User: I have a two-helix minibinder of 89 residues against FdhD, the sulfur carrier protein from Lewinellaceae. These are the sequences.

Target: MDPNFPGSKDQTIHRFSRRGTEEVTDKLAVEEPLEIALLVGGRRRVAAVTMRTPGRDRDLAIGFLFTEGLLPPGQRLGGGALVPGNSLELPWPEQLPLDLRPLDRHTYTSSSCGVCGKTSVEQVYQALPFPDDTRRWRVPVDLLYALPDRLREAQQLFDRTGGIHAAGLFDLSGHLLHLAEDVGRHNALDKLIGHFHQRDALPLYRSILVLSGRASFELLQKAAMAGIGCVLSVGAPSSLAVELTGEQGITLCGFVKPESLNCYSHPGRITHSPTPETLTPPPCPAN
Starting binder: SSSDRRAALRAELASVEASIAKAEFFLAIVEALLAQVRAEDDDDDDDDDDDDRDRRRRQRDLYRYYIRVLRRMLRVLRRRRRRLERRLS

Co-folded model of the target and the binder:
């Protein structure tokens, strides 16, 4: 076992086939609790408990805190220690606002905290257009066809764990920028986002996110917070997910196969390929 | 059953309201951060170098970008809340 991959465990299994049954060793993803705790002026406050695959806990915690609207963009947290009992304790600067009430859905009620100052009343809330460099880029559909297989190949090469879900971020040339894995779909994406948040690389608007599973509304909220402009997933999204990606300028694709895909929002980002017998990229004159 | 469906709608409504509150809180924080960077620009003196001015520009662009994201997210969430409230009325 590679000591840098604590997220897998060897397990003897029985493989059935038409040739009989054999005992083989297989690698299974570990699933253990993680408590994310914040240290605010010497006081300890629990933000969440999640069942995750160990190995990238700081990435997970930072991504979670950012995508849940607690940690502002560009705000880094220093330090942090995994303590006994699967708890990650992160120092939280006292001057940084913290409100954990929205994470407790059972006690949260919509309250009228809209004390309306004259300035607030005069502000007209409008959906300002996104800057062109964040939303008007294009990708060829042939690139998108290739990415799910590239994600699968990367999982086999780099992690070698029995991880169930993956989130892979690709650049507009189809090169993998980062891969994160977890038993939980949301944890895999939070690990990926936390990796880039810690490197001051958000927003990720010129990128393609490939998910190994279905893109739920919550996953697309997280992608929107990361600034991701194109998402490939398995199966069909919900109508609310399509509405969100439509509003956010995110191209959303499902059922991505080597020769077909469904696009549910912003198909104008995708450039058409020629017919199959003419799918030869033109020579690049500069190279 | 219809009682199970209404319970599911109420659970979804509670979840949407929590998401609205999170987005509203985060929006207020980012708007305050933008206002702080703008105040620093007003206090800018001739000793600032190109790195300080570039850092503040990147911060302004970053905060403006996230204000756009959060406002659009709130539009979706508030529309969803209104639809859920109508189905439960």
């Amino acid at each position: 076992m590679d000591p840098n991959f604590p997220g897998s465990k060897d397990q003897t299994i029985h493989r059935f086939s038409r040739r009989g049954t054999e005992e083989v060793t297989d690698k299974l993803a570990v699933e253990e609790p993680l408590e994310i705790a914040l240290l605010v002026g010497g006081r300890r406050r629990v933000a969440a408990v999640t069942m995750r695959t160990p190995g990238r806990d700081r990435d997970l915690a930072i991504g979670f805190l950012f995508t849940e609207g607690l940690l502002p963009p560009g705000q880094r947290l220093g330090g942090g220690a995994l303590v006994p009992g699967n708890s990650l304790e992160l120092p939280w600067p006292e001057q940084l606002p913290l409100d954990l009430r929205p994470l407790d859905r059972h006690t949260y009620t919509s309250s009228s905290c809209g004390v309306c100052g004259k300035t607030s009343v005069e502000q007209v809330y409008q959906a300002l257009p996104f800057p062109d460099d964040t939303r008007r880029w294009r990708v060829p559909v042939d690139l998108l066809y290739a990415l799910p297989d590239r994600l699968r190949e990367a999982q086999q090469l780099f992690d070698r764990t029995g991880g169930i879900h993956a989130a892979g971020l690709f650049d507009l040339s189809g090169h993998l920028l980062h891969l994160a894995e977890d038993v939980g779909r949301h944890n895999a994406l939070d690990k990926l986002i936390g990796h880039f948040h810690q490197r001051d690389a958000l927003p990720l608007y010129r990128s393609i996110l490939v998910l190994s599973g279905r893109a739920s509304f919550e996953l697309l909220q997280k992608a929107a917070m990361a600034g991701i402009g194109c998402v490939l997933s398995v199966g069909a999204p919900s109508s609310l997910a399509v509405e969100l990606t439509g509003e956010q300028g995110i191209t959303l694709c499902g059922f991505v196969k080597p020769e077909s895909l469904n696009c549910y929002s912003h198909p104008g980002r995708i450039t058409h390929s020629p017919t199959p017998e003419t799918l030869t990229p033109p020579p690049c004159p500069a190279n | 059953s219809s009682s199970d469906r209404r319970a599911a709608l109420r659970a979804e409504l509670a979840s949407v309201e929590a998401s609205i509150a999170k987005a509203e809180f985060f929006l207020a924080i980012v708007e305050a951060l933008l206002a702080q960077v703008r105040a620093e620009d007003d206090d800018d003196d001739d000793d600032d170098d190109d790195d300080d001015r570039d850092r503040r520009r990147r911060q302004r662009d970053l905060y403006r970008y996230y204000i756009r994201v959060l406002r659009r997210m709130l539009r979706v969430l508030r529309r969803r809340r209104r639809r859920l409230e109508r189905r439960l009325s």

How does the starting design sit?

Advisor: Everything here, poses and outcomes alike, is computed from interface scoring, and none of it has been measured. In the model, both binder helices lie against the target. Helix 1 runs past target P102, R105 and Y108 with A18, A21 and K22, and K22 also makes a salt bridge with target E68. Further along, F26, I29, V30 and L33 rest on a loop rich in prolines, around target P72 and P73. Helix 2 carries Y65 and Y66, which meet target F130, P203 and M225, among others. After them comes a run of arginines facing the target's acidic residues E243 and E247, with V76 and L77 set among them. This design is the first baseline.

User: If V76D were made, would predicted binding to the target suffer?

Advisor: Yes, predicted binding would suffer badly, so the baseline stays. V76 on helix 2 packs against target E243, L244 and E247. The mutant has no pose reliable enough to read new contacts from. A likely reason is charge: aspartate puts a negative group beside two glutamates, where valine offered a neutral, greasy surface.

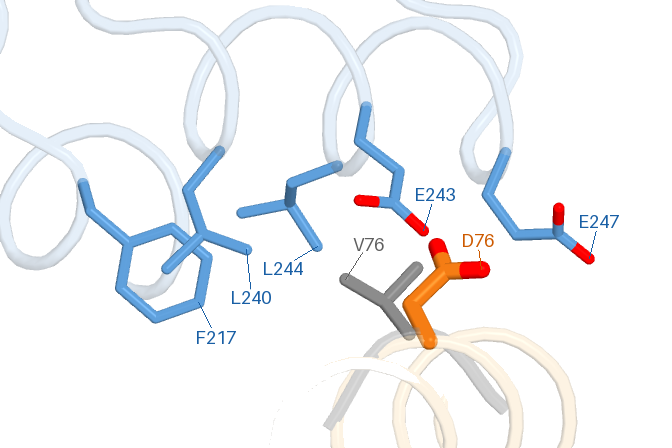
V76D laid onto the earlier design's pose, with the old side chain in gray, the new one in orange and target residues F217, L240, E243, L244 and E247 in blue. These views use one predicted model apiece and draw its polar contacts as dashes; a bond that most other predictions lack is treated as absent in the text.

User: Should R72A/R79N go into the affinity-maturation round?

Advisor: No; the pair is predicted to weaken binding, and the baseline is unchanged. The R72 side chain hydrogen-bonds to the backbone of target L128 and E247 and packs on A127 and F130. A72 keeps only a contact with E247. R79 forms salt bridges with target E243 and E247, while N79 has no steady partner. The binder also shifts, bringing Y63 onto target P73. Losing two positive charges near acidic residues probably hurts, though the pair can't show which loss matters more.

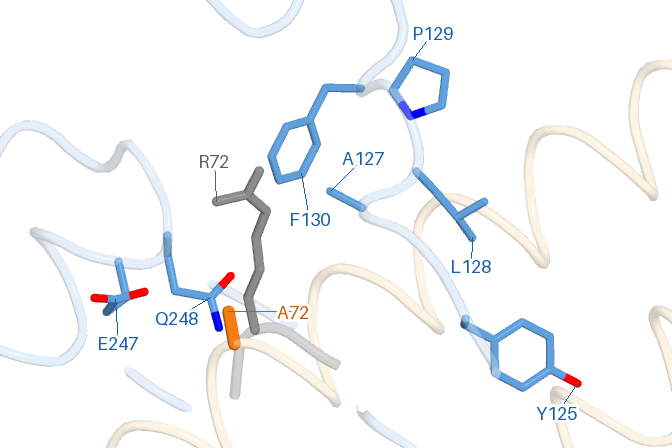
R72A, with target residues Y125, A127, L128, P129, F130, E247 and Q248.

User: How does Y66W look for binding?

Advisor: Poor; predicted binding gets worse, and Y66 stays in the baseline. Y66 packs on target F66, P73, P203 and M225, and its side chain hydrogen-bonds to the backbone of M225. W66 still reaches F66, P73 and P203 and adds L202, but it loses M225 altogether. Elsewhere, M73 picks up target L244 and V30 lets go of P73. The larger ring seems not to make up for the lost hydrogen bond.

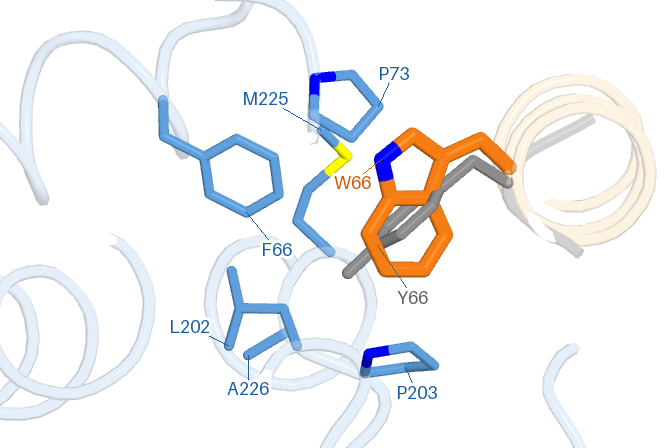
Y66W, with target residues F66, P73, L202, P203, M225 and A226.

User: Is the Y65V mutant a stronger or weaker binder than the baseline?

Advisor: Weaker, and by a large predicted margin, so it is dropped. Y65 packs on target F130, T134, P203, Y205 and G227 and hydrogen-bonds to R135. V65 keeps only P203 and Y205. Helix 1 is disturbed too: F26 loses target F66, V30 loses P73, and I29 trades P72 for P97. New contacts from R64 to L128 and from V69 to M225 don't offset this. Valine is probably too small, and it has no polar group to offer R135.

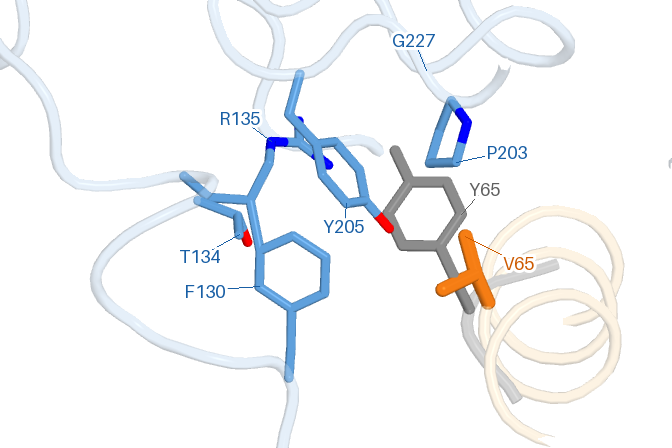
Y65V, with target residues F130, T134, R135, P203, Y205 and G227.

User: I'd be much obliged if you could tell me whether E12K/R68A improves the affinity of this binder for the target.

Advisor: No, predicted affinity is about steady, and the mutant isn't carried forward. Position 12 has no steady target contact before or after. R68 does: its side chain hydrogen-bonds to the backbone of target P129 and packs on F130 and P131, all of which A68 gives up. The pose shifts as well. R72 gains a hydrogen bond to target Q248 but loses F130, and Y65 loses G227. Perhaps the shift compensates for the missing arginine, but the contacts don't settle it.

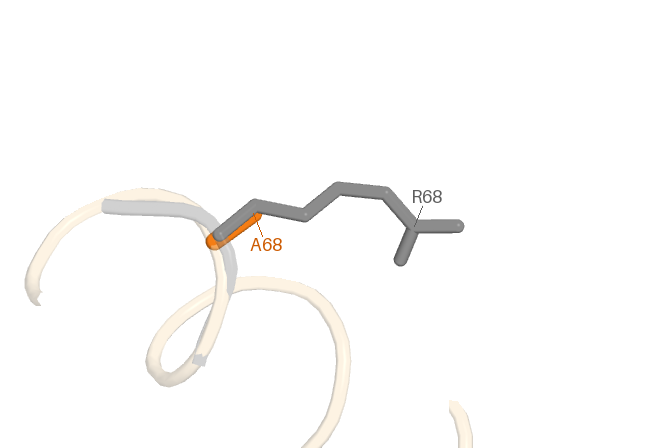
R68A, with the old binder laid onto the new pose and no target residue close enough to be drawn.

User: Would predicted binding suffer if E12Y/L77N were made?

Advisor: Yes, severely, and the baseline holds. L77 sits on helix 2 against target F217, whereas E12 has no steady contact to lose. The mutant's pose is too uncertain to show what either new residue does. Swapping a greasy leucine for a polar asparagine beside a phenylalanine is a plausible cause, but E12Y came along with it, so the blame can't be assigned.

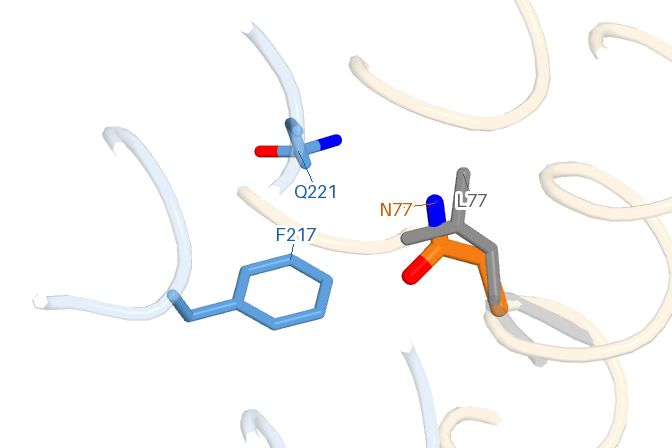
L77N laid onto the earlier design's pose, with target residues F217 and Q221.

User: Does A18E/R72K belong in the maturation round?

Advisor: No; it is predicted to undermine binding, and neither mutation is kept. A18 packs on target R105, but E18 makes only a marginal contact with P102. K72 packs on target E247 and Q248, without the hydrogen bonds R72 makes to the backbone of L128 and E247. R68 loses its own hydrogen bond to P129, and V30 loses P73. Lysine keeps the positive charge, so charge alone may not be enough at position 72, though A18E could share the cost.

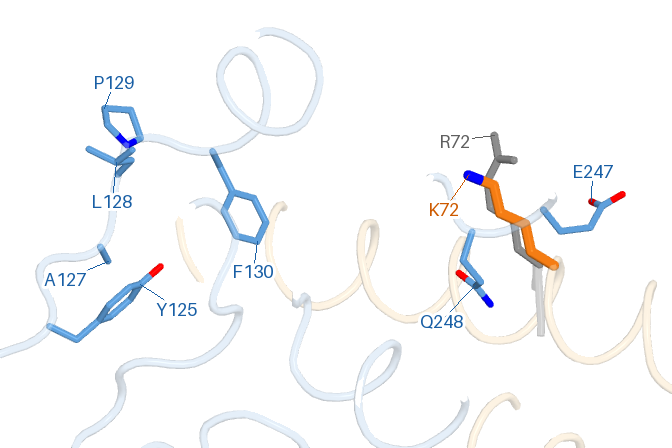
R72K, with target residues Y125, A127, L128, P129, F130, E247 and Q248.

User: And Y65T/L77N, how does that look?

Advisor: Very poor; predicted binding falls sharply and the baseline stays put. T65 packs only on target Y205, losing F130, T134, P203, G227 and the hydrogen bond to R135. N77 has just a faint contact with target F217 and Q221. R72 gains Q248, while V30 loses P73. Threonine is polar like tyrosine but has no ring, which probably costs it most of that surface. How much N77 adds to the damage isn't separable.

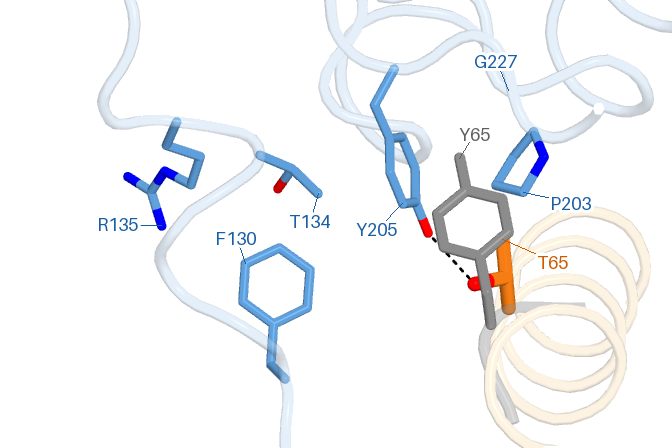
Y65T, with target residues F130, T134, R135, P203, Y205 and G227.

User: Is the K22E/Y65Q mutant stronger or weaker than the baseline?

Advisor: Much weaker, by prediction, so nothing changes in the baseline. K22 makes a salt bridge with target E68 and packs on P102, and Y65 has the broad contacts already described. No dependable pose emerges for the mutant, so its contacts can't be read. K22E would set a negative charge near E68, and Y65Q removes an aromatic ring. Either could explain the fall.

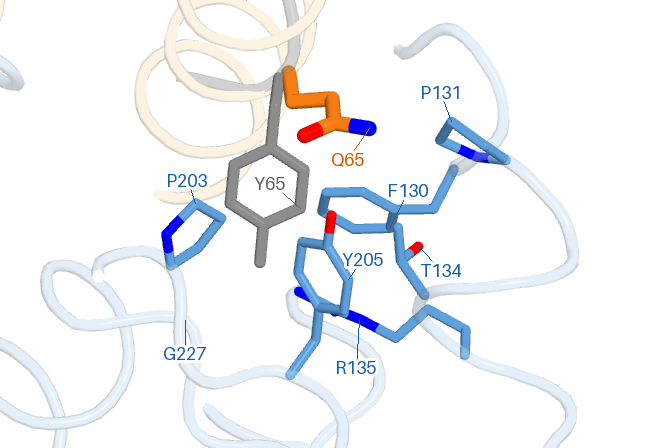
Y65Q laid onto the earlier design's pose, with target residues F130, P131, T134, R135, P203, Y205 and G227.

User: Could you tell me whether L62D/Y65N improves the affinity?

Advisor: It doesn't; predicted affinity drops steeply, and both original residues remain. L62, near the start of helix 2's contact surface, packs on target P73 and P203, next to Y65's patch. Again the model gives no trustworthy pose. The mutant puts a charge where a greasy side chain met two prolines and also takes away the tyrosine ring, so two plausible harms are tangled together.

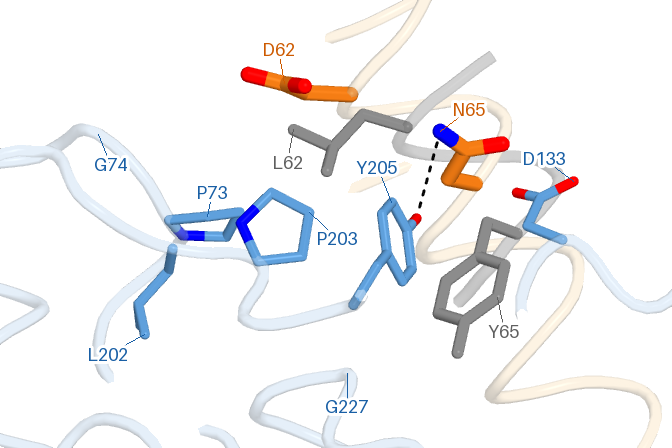
Y65N and L62D, with target residues P73, G74, D133, L202, P203, Y205 and G227.

User: If R71L/L77Y were made, would predicted binding suffer?

Advisor: No, predicted binding would actually improve, and this mutant becomes the new baseline. R71 packs on target Y125 and hydrogen-bonds to it through its own backbone. L71 packs on both E122 and Y125. Y77 keeps L77's contact with target F217 and adds Q221, through both packing and a hydrogen bond. A21 also gains P102 and F25 gains L98, while V30 loses P73 and K22 comes near R105, a like charge. Y77's mix of ring and polar group seems to suit a greasy residue beside a polar one, but the gain belongs to the pair.

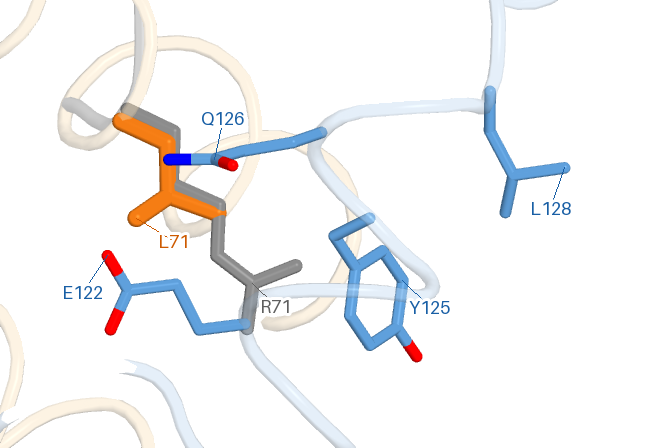
R71L, with target residues E122, Y125, Q126 and L128.

User: Should Y66K/V69E go into the next round, on top of that?

Advisor: No; it is predicted to be far worse, so the R71L/L77Y design remains the baseline. Y66 holds target F66, P73, P203 and M225. V69 packs on F130, and its backbone hydrogen-bonds to Q248. The mutant's pose is too unsure to interpret. Two charged side chains replacing an aromatic and a greasy one at a largely nonpolar patch is the likely trouble, with no way to divide it between them.

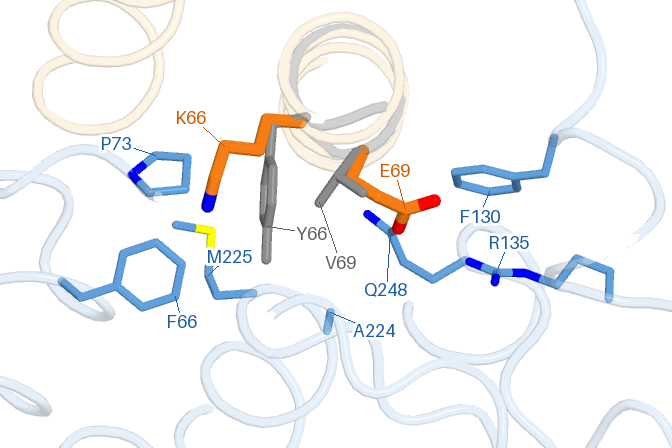
Y66K and V69E laid onto the earlier design's pose, with target residues F66, P73, F130, R135, A224, M225 and Q248.

User: How does F26Y/Y66F look?

Advisor: Poor; predicted binding deteriorates heavily, and the baseline is kept. Y26 gains side-chain hydrogen bonds to the backbone of target F66 and L71 but no longer packs on F66 or P73. F66 on the binder still packs on the target's own F66, P73 and M225, yet loses P203 and the hydrogen bond to M225's backbone. A21 loses P102, F25 loses P97 and L98, and R72 gains E247. The missing hydroxyl at position 66 may matter, but F26Y is mixed in.

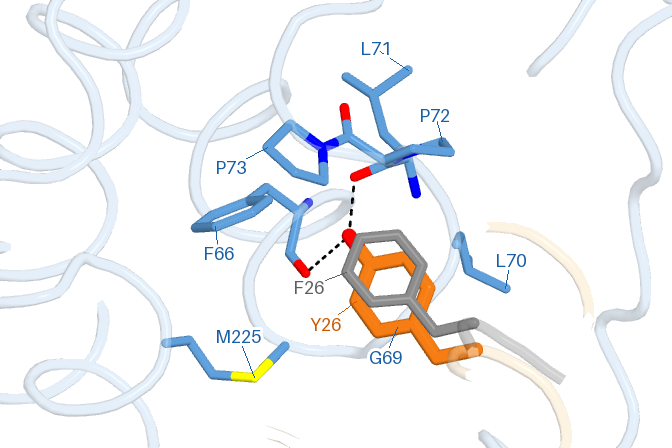
F26Y, with target residues F66, G69, L70, L71, P72, P73 and M225.

User: Is F26M alone a stronger or weaker binder than the baseline?

Advisor: Stronger, by prediction, and it is carried forward as the new baseline. F26 packs on target F66, G69, L71, P72, P73 and M225. M26 covers less: G69, L71 and P72, plus L70. Meanwhile A18 regains R105 and V30 regains P73. Methionine is still greasy, which fits this loop, but the contacts at position 26 don't explain why it does better than phenylalanine.

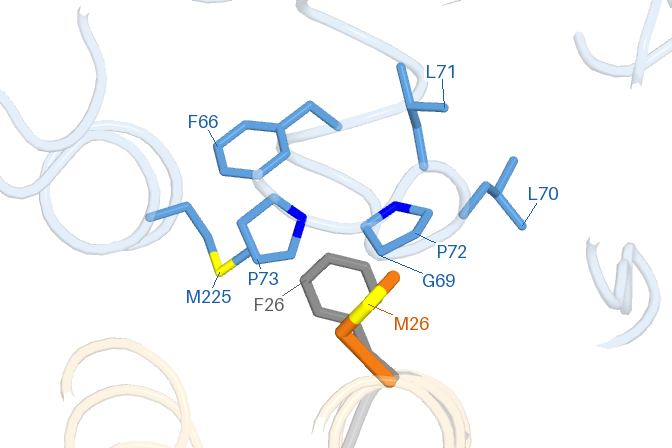
F26M, with target residues F66, G69, L70, L71, P72, P73 and M225.

User: Does E24M improve the affinity from there?

Advisor: No, predicted affinity is about steady, so E24 stays. E24 on helix 1 has no steady target contact, and M24 only grazes V115, G117, K118 and E122. L33 gains target Q75. With so little touching at position 24, a small effect is unsurprising.

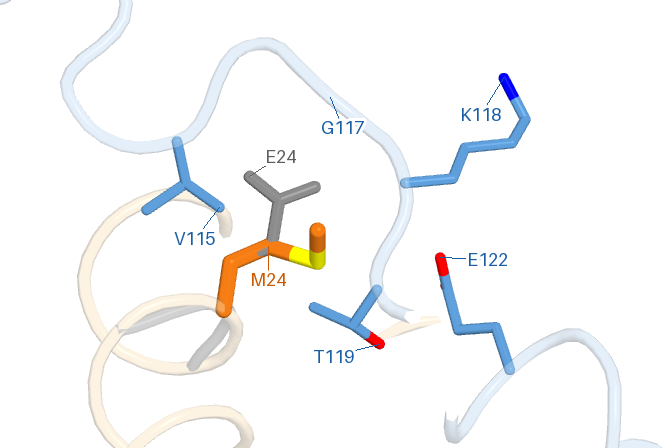
E24M, with target residues V115, G117, K118, T119 and E122.

User: Would I29T/Y65F make predicted binding suffer?

Advisor: No, it would hold about steady, and the baseline is retained. T29 keeps target P72 but loses P97. F65 still packs on F130, P203 and G227, while T134 and the hydrogen bond to R135 go. R72 also loses its bond to L128's backbone, and L33 gains Q75. The ring at position 65 seems to count for more than the hydroxyl, with the caution that I29T came too.

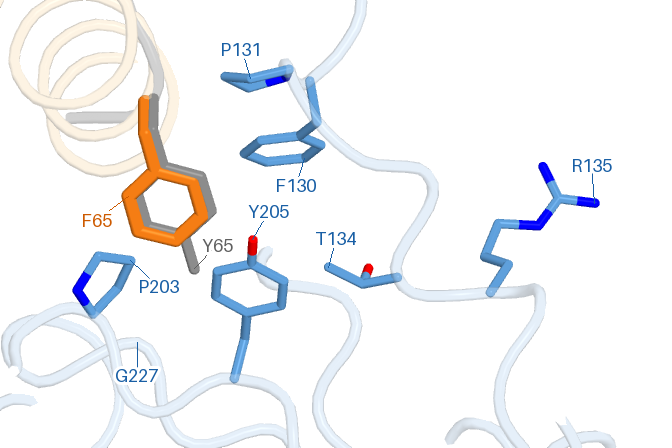
Y65F, with target residues F130, P131, T134, R135, P203, Y205 and G227.

User: Should A14L go in?

Advisor: Optional; predicted binding seems unaffected, and the baseline keeps A14. A14 only brushes target R105, H106 and Y108, and L14 has no steady contact at all. E17 loses Y108, and A18 loses P102 and Y108. The contacts don't explain why these losses cost so little.

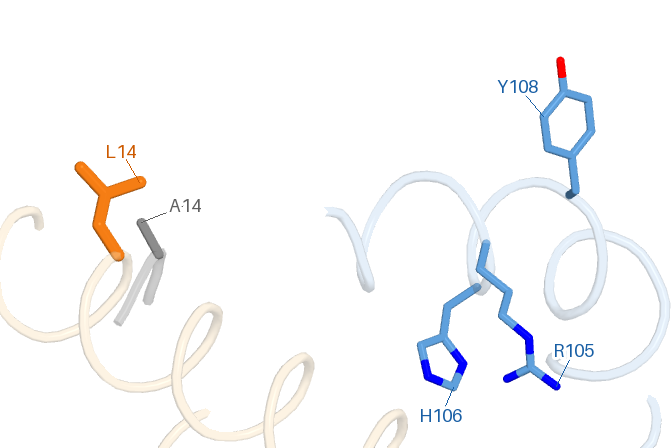
A14L, with target residues R105, H106 and Y108.

User: Which design stands best at the end?

Advisor: The one with F26M, R71L and L77Y, predicted to bind better than the start. Whether it really binds is unknown.

Final binder: SSSDRRAALRAELASVEASIAKAEFMLAIVEALLAQVRAEDDDDDDDDDDDDRDRRRRQRDLYRYYIRVLLRMLRVYRRRRRRLERRLS

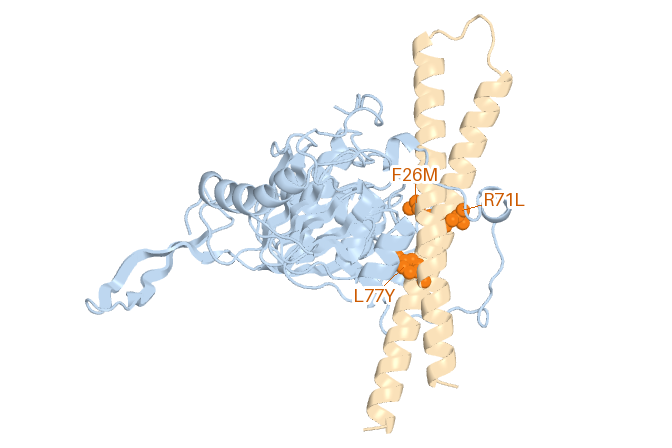
The whole final complex, with the target in pale blue, the binder in pale orange and the side chains that differ from the start as orange spheres.

User: So what does this target want from a binder?

Advisor: The predictions favor an aromatic ring at position 65, against target F130 and P203. Valine alone fell far, threonine, glutamine and asparagine fell far in pairs, and phenylalanine held steady in one. Position 66 favors tyrosine: tryptophan alone did worse, and phenylalanine and lysine did much worse in pairs. Position 72 seems to want arginine, since alanine and lysine both lost ground, though always with a partner mutation.

Position 76 needs a neutral, greasy side chain, because an acid there faces target E243 and E247. Position 77 appears to suit tyrosine, which reaches F217 and Q221, and both pairs carrying asparagine there did badly. Leucine at 71 shares the credit with Y77. Position 26 favors methionine, on the loop from G69 to P72.

What to avoid is acid near the target's glutamates, and small or polar replacements for the tyrosines at 65 and 66. K22E, L62D and V69E look risky too, but none was tried alone. Positions 14 and 24 appear tolerant, so changes there are expected to gain little.